# Side-chain swaps in a nanobody against dephospho-CoA kinase

The target was the GTP-dependent dephospho-CoA kinase of Thermosphaera aggregans.

Target sequence: MASAGRSIPCLKPPDHLRKALSLPQGKLYVSDKQAITGLSCDAAVGDVVSRNHYARIRVVDYKTKRNIPTGKGPAGSRVFRVVNPPGCVSLNSFTIGFLKGEHVVEVIGEEDLLVFPLALPSTGVSSIIYGQPNVGVVELDARGIRILKLLKTFKPVNGFI

Starting nanobody, numbered sequentially along the chain: QVQLQESGGGLVQPGGSLRLSCAASGRTLMALPMSWFRQAPGKEREFVAVAFWRTDFTFYADSVQGRFTVSRDDAKNTVYLQMNSLKPEDTAVYYCAILDLDDDTEAYDYWGQGTQVTVSA

A model of the two together, with the target as the first chain:
Amino acid sequence: MASAGRSIPCLKPPDHLRKALSLPQGKLYVSDKQAITGLSCDAAVGDVVSRNHYARIRVVDYKTKRNIPTGKGPAGSRVFRVVNPPGCVSLNSFTIGFLKGEHVVEVIGEEDLLVFPLALPSTGVSSIIYGQPNVGVVELDARGIRILKLLKTFKPVNGFI
Amino acid sequence: QVQLQESGGGLVQPGGSLRLSCAASGRTLMALPMSWFRQAPGKEREFVAVAFWRTDFTFYADSVQGRFTVSRDDAKNTVYLQMNSLKPEDTAVYYCAILDLDDDTEAYDYWGQGTQVTVSA
Repeated sequence: MASAGRSIPCLKPPDHLRKALSLPQGKLYVSDKQAITGLSCDAAVGDVVSRNHYARIRVVDYKTKRNIPTGKGPAGSRVFRVVNPPGCVSLNSFTIGFLKGEHVVEVIGEEDLLVFPLALPSTGVSSIIYGQPNVGVVELDARGIRILKLLKTFKPVNGFI
Repeated sequence: QVQLQESGGGLVQPGGSLRLSCAASGRTLMALPMSWFRQAPGKEREFVAVAFWRTDFTFYADSVQGRFTVSRDDAKNTVYLQMNSLKPEDTAVYYCAILDLDDDTEAYDYWGQGTQVTVSA
């Protein structure tokens, strides 16, 4: 009974956690262009940091056109597409941390909360980078986060694109 | 191609217990979350529980938290839903589901046929 336009089950973080995420959640590198020489990671979240750094998994907005030059673009990377409604983490997105090899994860919706699926234990992803607006790049050590405890505070909702 | 088969439904009195199983066959299902949904007559389908691959993280709808336990046996490609302290409000057809947005860019949702759970005095 699958059809286009149906609701997407997802997990919504509590408002206080969303406010906390406006602050850097790891090591902060100051860079106007969000490009840190020599920095690489297991996963990058966001178009600019993904373009400017090597990462095995790059999570980017579906609306990003491939006409943006890639300084570190992975030739031969596989593409995995996921739908992620604004303000929550879709259930299917929890797959992305377990992808083998180099991938570009193209997100239909918003990608910023997908740091949570990437930070799950047993994913093989331990270093995650993301852009801090107007400041630079944050490098997050997923092993230092009590991610399972945080995720238990989320609420199941139906999202829509 | 993935096929899902639910089993274990039935008629039970309030306060009773049932254990549902969902066996998946076909392709390897590693890394895909396996979820339970339910639909009562005349109501919209609602999320019940989800188990994620290779982690002890599980998540539940508020209406079943503390009463239901989801688990999965990845070696058998099977997910289970242990339902305790059943209430008449739990009466529904229960569906197992896997959402798959794989490399094939064509999204496929896989749903079982459903198993009826009826809780009545």

All structures and binding outcomes described here were computed rather than measured.

## CDR2 and the target helix around F94

Introducing F52→R and L99→D into the binder lowered its predicted affinity. In the starting design, the first template, F52 of CDR2 lay against target F94, and L99 of CDR3 against target N92. The mutant could not be placed reliably, but putting charges at two nonpolar packing positions was a plausible cause.

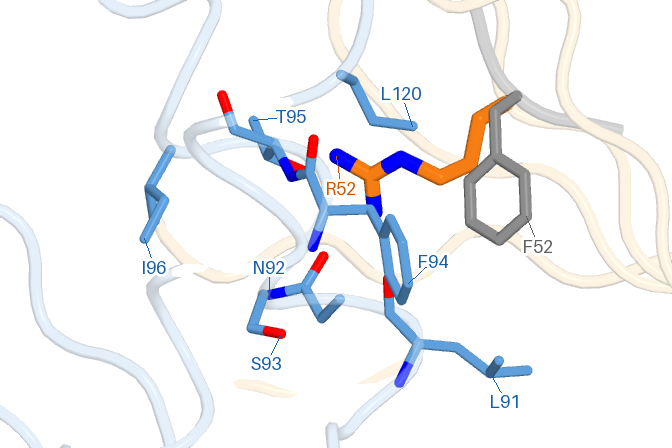
F52→R on the template's pose near target L91, F94 and T95, with the old side chain gray, the new one orange and target residues blue. Each close-up shows one of several predicted models, with close polar atoms joined by dashes; the description keeps to bonds found in a majority of the models.

With F52→N and D56→E in CDR2, binding was expected to decrease. D56 had only grazed target L148, whereas F52 had an aromatic partner in target F94. No dependable pose emerged, perhaps because a small, polar asparagine could not replace the ring.

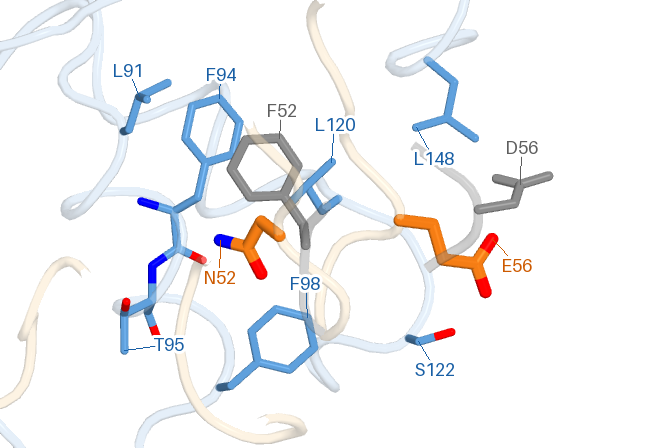
F52→N and D56→E on the template's pose near target F94 and L148.

The affinity of the mutant carrying V50→I, F52→K and D102→N was estimated to be lower than the template's. Binder V50 had rested on target L91, and D102 had brushed target F80. The new contacts were uncertain, although this mutant, too, offered target F94 a polar neighbour.

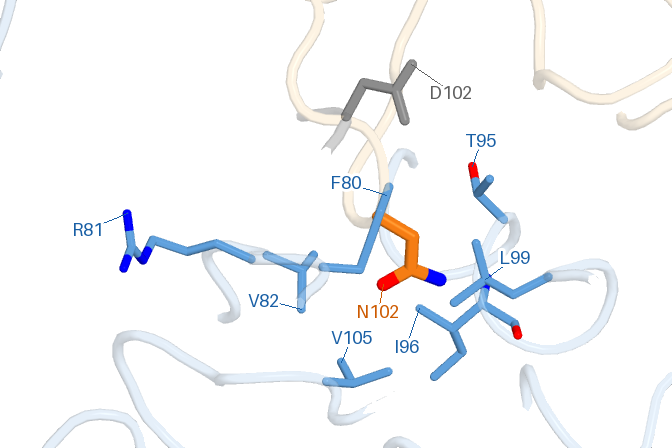
D102→N on the template's pose near target F80, R81 and V82.

Introducing A31→I, R54→G and T55→V reduced predicted affinity. A31 of CDR1 had touched target F98 and made a backbone hydrogen bond to target T95, while the R54 backbone bonded to target S122. Added bulk or flexibility might have disturbed these bonds, but there was no reliable pose to check.

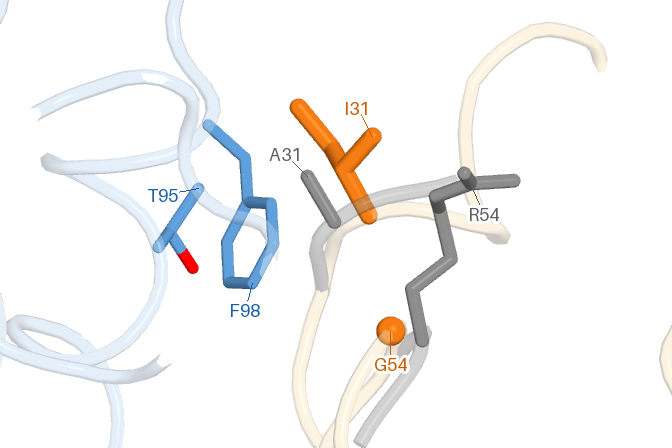
A31→I and R54→G, with target T95 and F98.

## CDR2 and the target's L11, L148 and L151

Once F57→L and D109→N were made, binding was expected to increase greatly. F57 of CDR2 had contacted target L11, L148 and L151; the smaller leucine lay against L151 and K152. In CDR3, N109 gave up a salt bridge to target R6.

The binder shifted, bringing its W53 onto target S122, T55 onto L148 and L99 onto L91, while its F59 left target K155. Leucine may have allowed a better seating against the helix, though neither swap was tested alone. This mutant became the template.

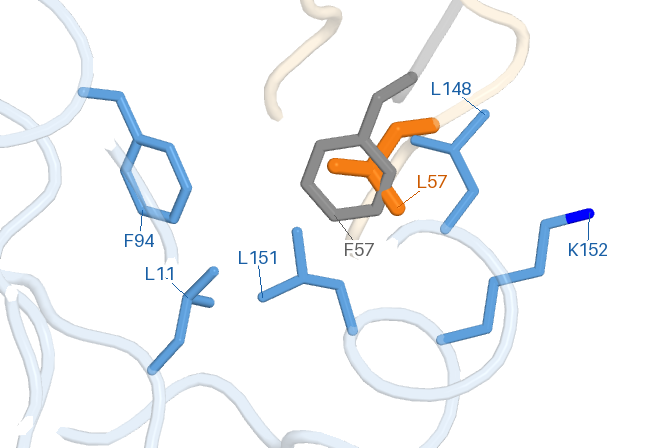
F57→L, with target L11, L148, L151 and K152.

The affinity of the mutant with A31→R, F52→Y and Y108→L was estimated to be far below the template's. Binder A31 and F52 had met target F98 and F94, respectively, while Y108 had no stable partner. No convincing pose was found; a charge and a hydroxyl may have been poorly suited to this aromatic surface.

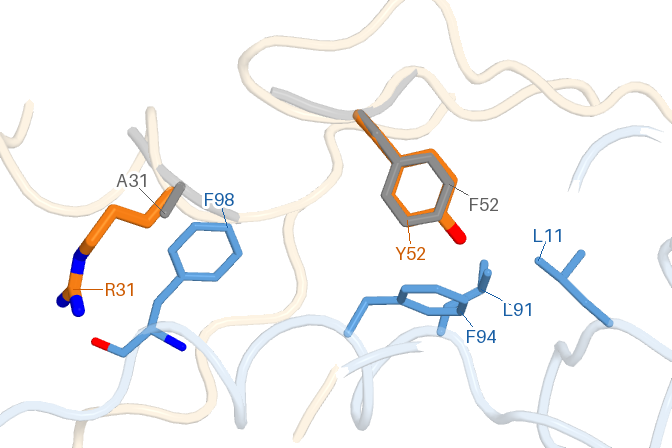
F52→Y and A31→R on the template's pose near target F94 and F98.

Introducing V50→T and F59→M into CDR2 sharply lowered predicted affinity. V50 had only skimmed target L91, but F59 had spanned target L11, L151, F154 and P156. The mutant's placement was unresolved. Flexible methionine may have covered that nonpolar patch less well than a flat ring.

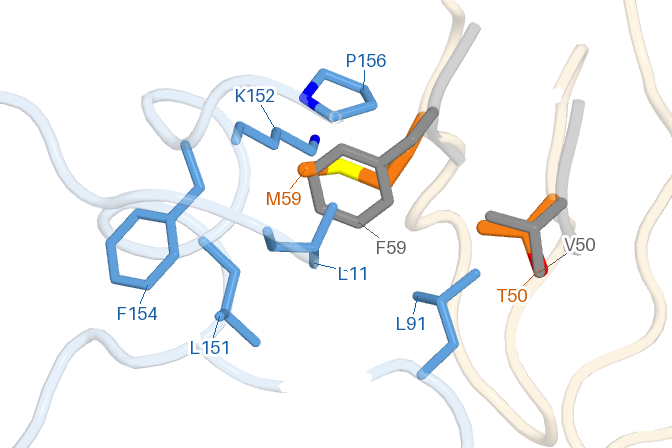
F59→M and V50→T, with target L11, L91, L151, F154 and P156.

## CDR1 and the neighbouring CDR2 positions

With L29→F, L32→I and D104→N, binding was expected to increase. Binder positions 29 and 104 made no lasting contact before or after. In CDR1, however, L32 had touched target T95, and I32 reached F94 and F98 as well, suggesting that its branched shape suited this helix.

Binder L57 also gained target L148, and binder L99 moved from target L91 to T95, while A31 lost target F98 and W53 lost target S122. The credit could not be divided, and all three swaps entered the template.

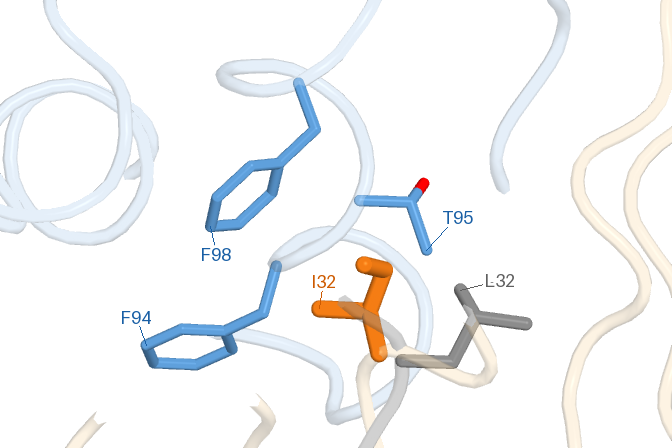
L32→I, with target F94, T95 and F98.

The estimated affinity of the F52→M, L57→F and F59→E mutant fell far short of the template's. These swaps removed the ring beside target F94, enlarged the residue against target L148, L151 and K152, and put a charge where F59 had met target L11, L151 and F154. No pose was trustworthy, but burying glutamate in that patch would probably have been costly.

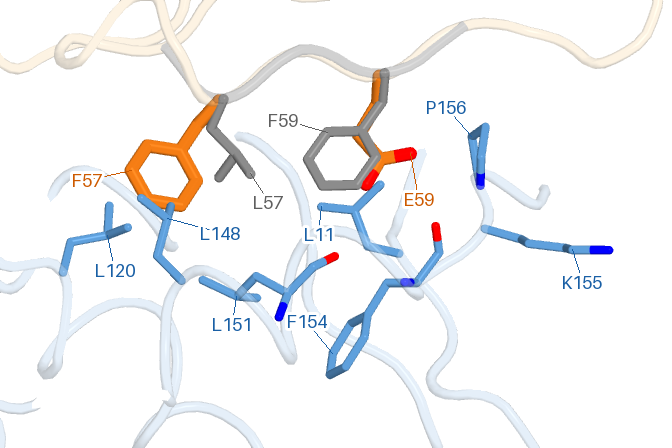
L57→F and F59→E on the template's pose near target L11, L148, L151 and F154.

Introducing V50→I, L57→P and A107→I greatly reduced predicted affinity. Binder I50 still met target L91, but P57 lost target L151, and I107 traded packing on target F80 for glancing contacts with R6 and N92. The pose shifted, and despite some new contacts, binder I32 lost target T95 and F98 and W53 also left F98. Proline may have distorted CDR2, though the other swaps could have contributed.

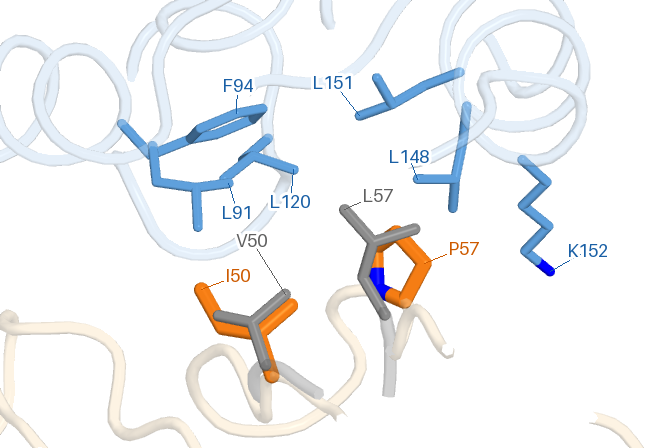
L57→P and V50→I, with target L91, L148, L151 and K152.

Once F52→V and F59→P were made, binding was expected to decrease steeply. In a shifted pose, binder V52 still touched target F94, but P59 kept only L11 of the target trio L11, L151 and F154. Proline appeared too short to span the patch.

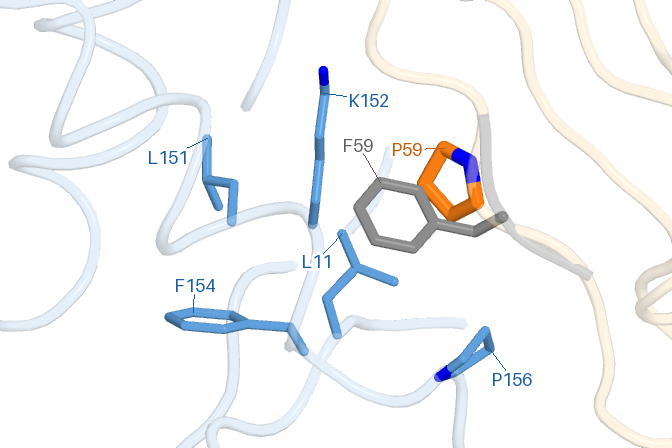
F59→P, with target L11, L151 and F154.

## CDR3 and CDR2 on their respective patches

The affinity of the T105→N and A107→M mutant was estimated to be higher than the template's. In CDR3, T105 had hydrogen-bonded to the backbone of target V79. N105 bonded instead to the backbone of target K100 and nestled against target L99, K100 and H103.

Binder M107 kept alanine's contact with target F80 and extended to T95, while binder F52 gained target L11. An amide suited to exposed backbone and a longer nonpolar chain may both have helped. The pair joined the template.

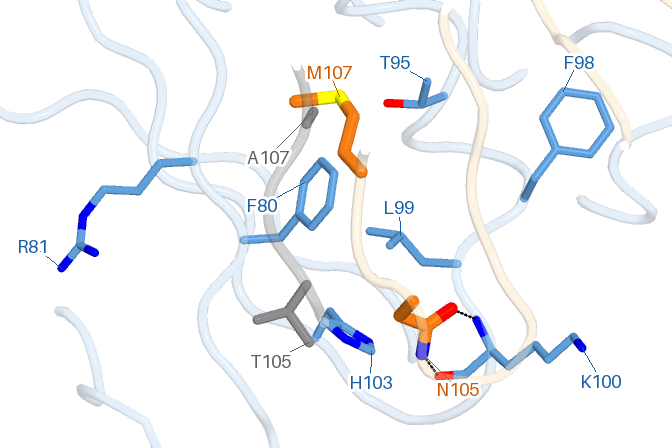
T105→N and A107→M, with the old binder laid onto the new pose, near target F80, T95, L99, K100 and H103.

Introducing D56→L, F59→L and L101→D lowered predicted affinity by a wide margin. Binder position 56 exchanged a salt bridge with target K152 for packing on L148. L59 gained target K152 but lost L151 and F154, and D101 kept target F80 but lost target F98 and L99. The binder shifted, and its M30 and I32 also left target F98. New contacts elsewhere apparently could not offset the lost ion pair and nonpolar cover.

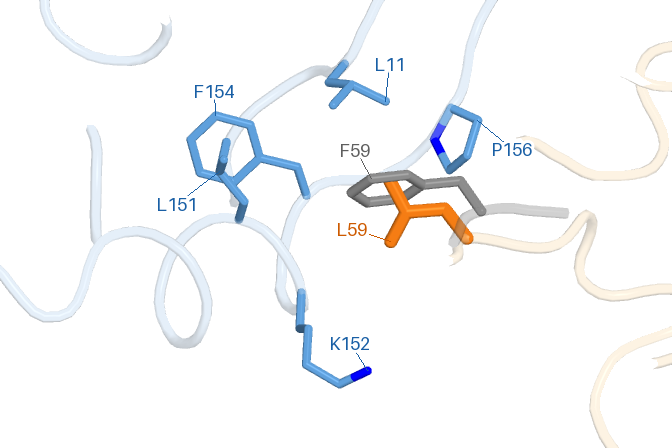
F59→L, with target L11, L151, K152, F154 and P156.

With L57→Y and M107→V, binding was expected to decrease greatly. Binder L57 had fitted against target L148, L151 and K152, and M107 had bridged target F80 and T95. The mutant had no reliable pose. Tyrosine may have been too bulky for the first site, or valine too short for the second.

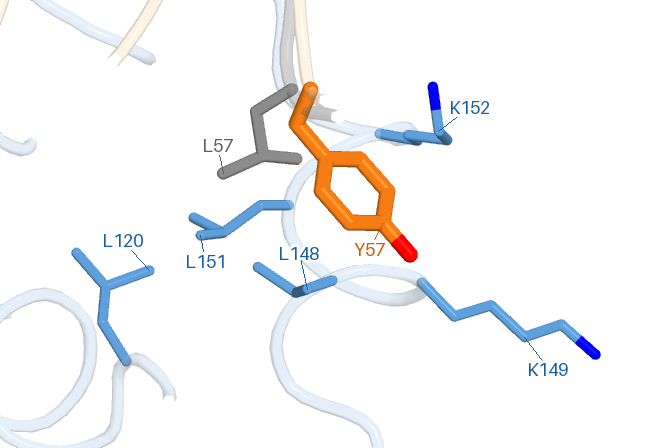
L57→Y, with target L148, L151 and K152.

## Around the target's F98 and K100

The affinity of the M30→R and R54→G mutant was estimated to be close to that of the template, which was retained. In CDR1, R30 preserved methionine's packing on target F98 and added a hydrogen bond to its backbone, but brought a positive charge near target K100. These effects may have cancelled. Binder position 54 scarcely touched target S122 in either form, and binder T55 lost target L148.

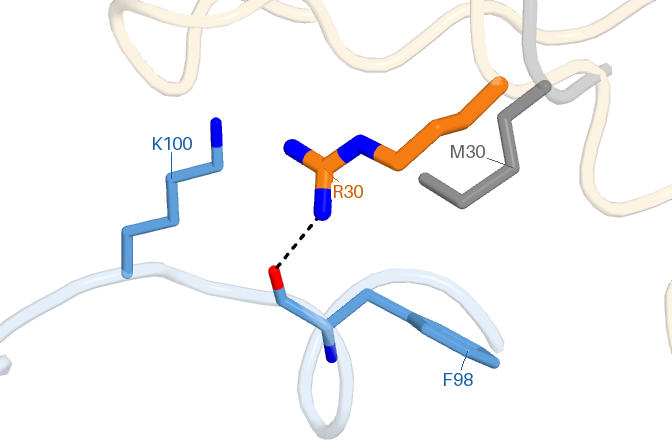
M30→R, with target F98 and K100.

Introducing D56→V, L57→G and N105→G cut predicted affinity sharply. The swaps removed the side chains that had paired with target K152, packed on target L148 and L151, and bonded to the backbone of target K100. Without a dependable pose, these losses could not be weighed separately.

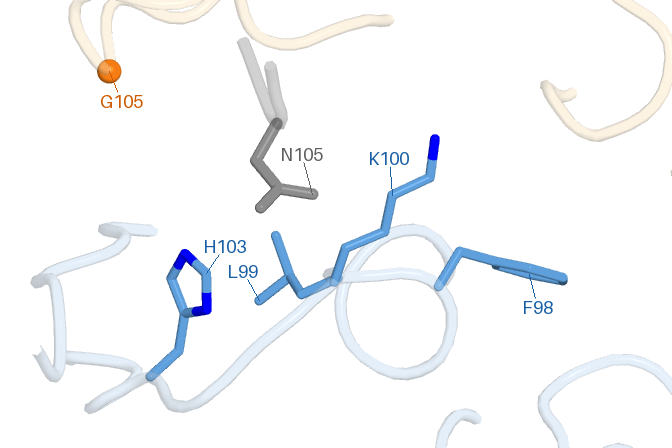
N105→G on the template's pose near target L99, K100 and H103.

Once F52→W and N105→S were made, binding was expected to fall far below the template's. The mutant could not be positioned with confidence. Tryptophan may have crowded the space where binder F52 met target L11 and F94, or serine may have fallen short of the target K100 backbone.

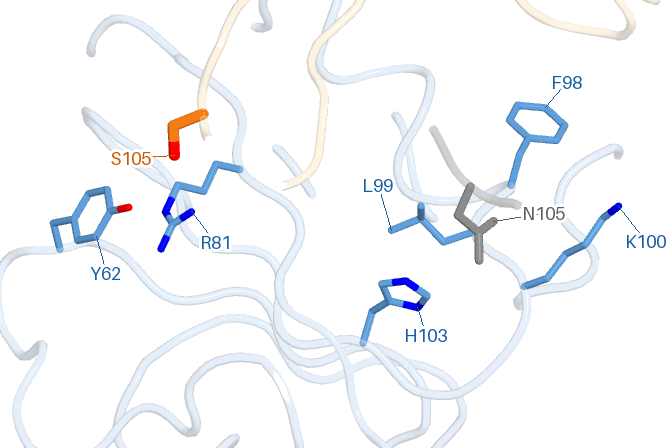
N105→S on the template's pose near target L99, K100 and H103.

## The assembled interface

The best design was the template carrying L29→F, L32→I, F57→L, D104→N, T105→N, A107→M and D109→N. Its interface was modelled with confidence, and its predicted binding far exceeded that of the starting nanobody.

Final sequence: QVQLQESGGGLVQPGGSLRLSCAASGRTFMAIPMSWFRQAPGKEREFVAVAFWRTDLTFYADSVQGRFTVSRDDAKNTVYLQMNSLKPEDTAVYYCAILDLDDNNEMYNYWGQGTQVTVSA

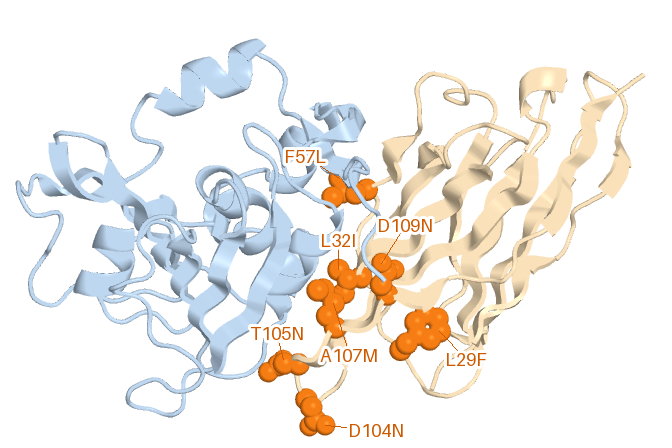
The final complex, with the target pale blue, the binder pale orange and side chains that differ from the start as orange spheres.

The predictions favored broad nonpolar coverage of this target, with closely matched side-chain shapes. In CDR2, that meant phenylalanine at 52 against target L11 and F94, leucine at 57 against target L148, L151 and K152, and phenylalanine at 59 over target L11, L151, F154 and P156. Binder M30, I32, W53 and L101 gathered around target F98, while M107 linked target F80 and T95. Framework F37 and F47 covered target P9, with F47 also reaching L91 and P156.

The favored polar residues had definite partners. Binder D56, D62 and D103 formed salt bridges with target K152, K155 and K100, respectively, and binder N105 bonded to the K100 backbone.

The predictions argued against replacing either phenylalanine at 52 or 59, even with another nonpolar residue, and against a ring, proline or glycine at 57. They also disfavored shortening N105 or placing charge in the main packing sites. Because every mutant combined swaps, these preferences remained inferences, best supported at binder positions 52, 57 and 59, where several different replacements pointed the same way.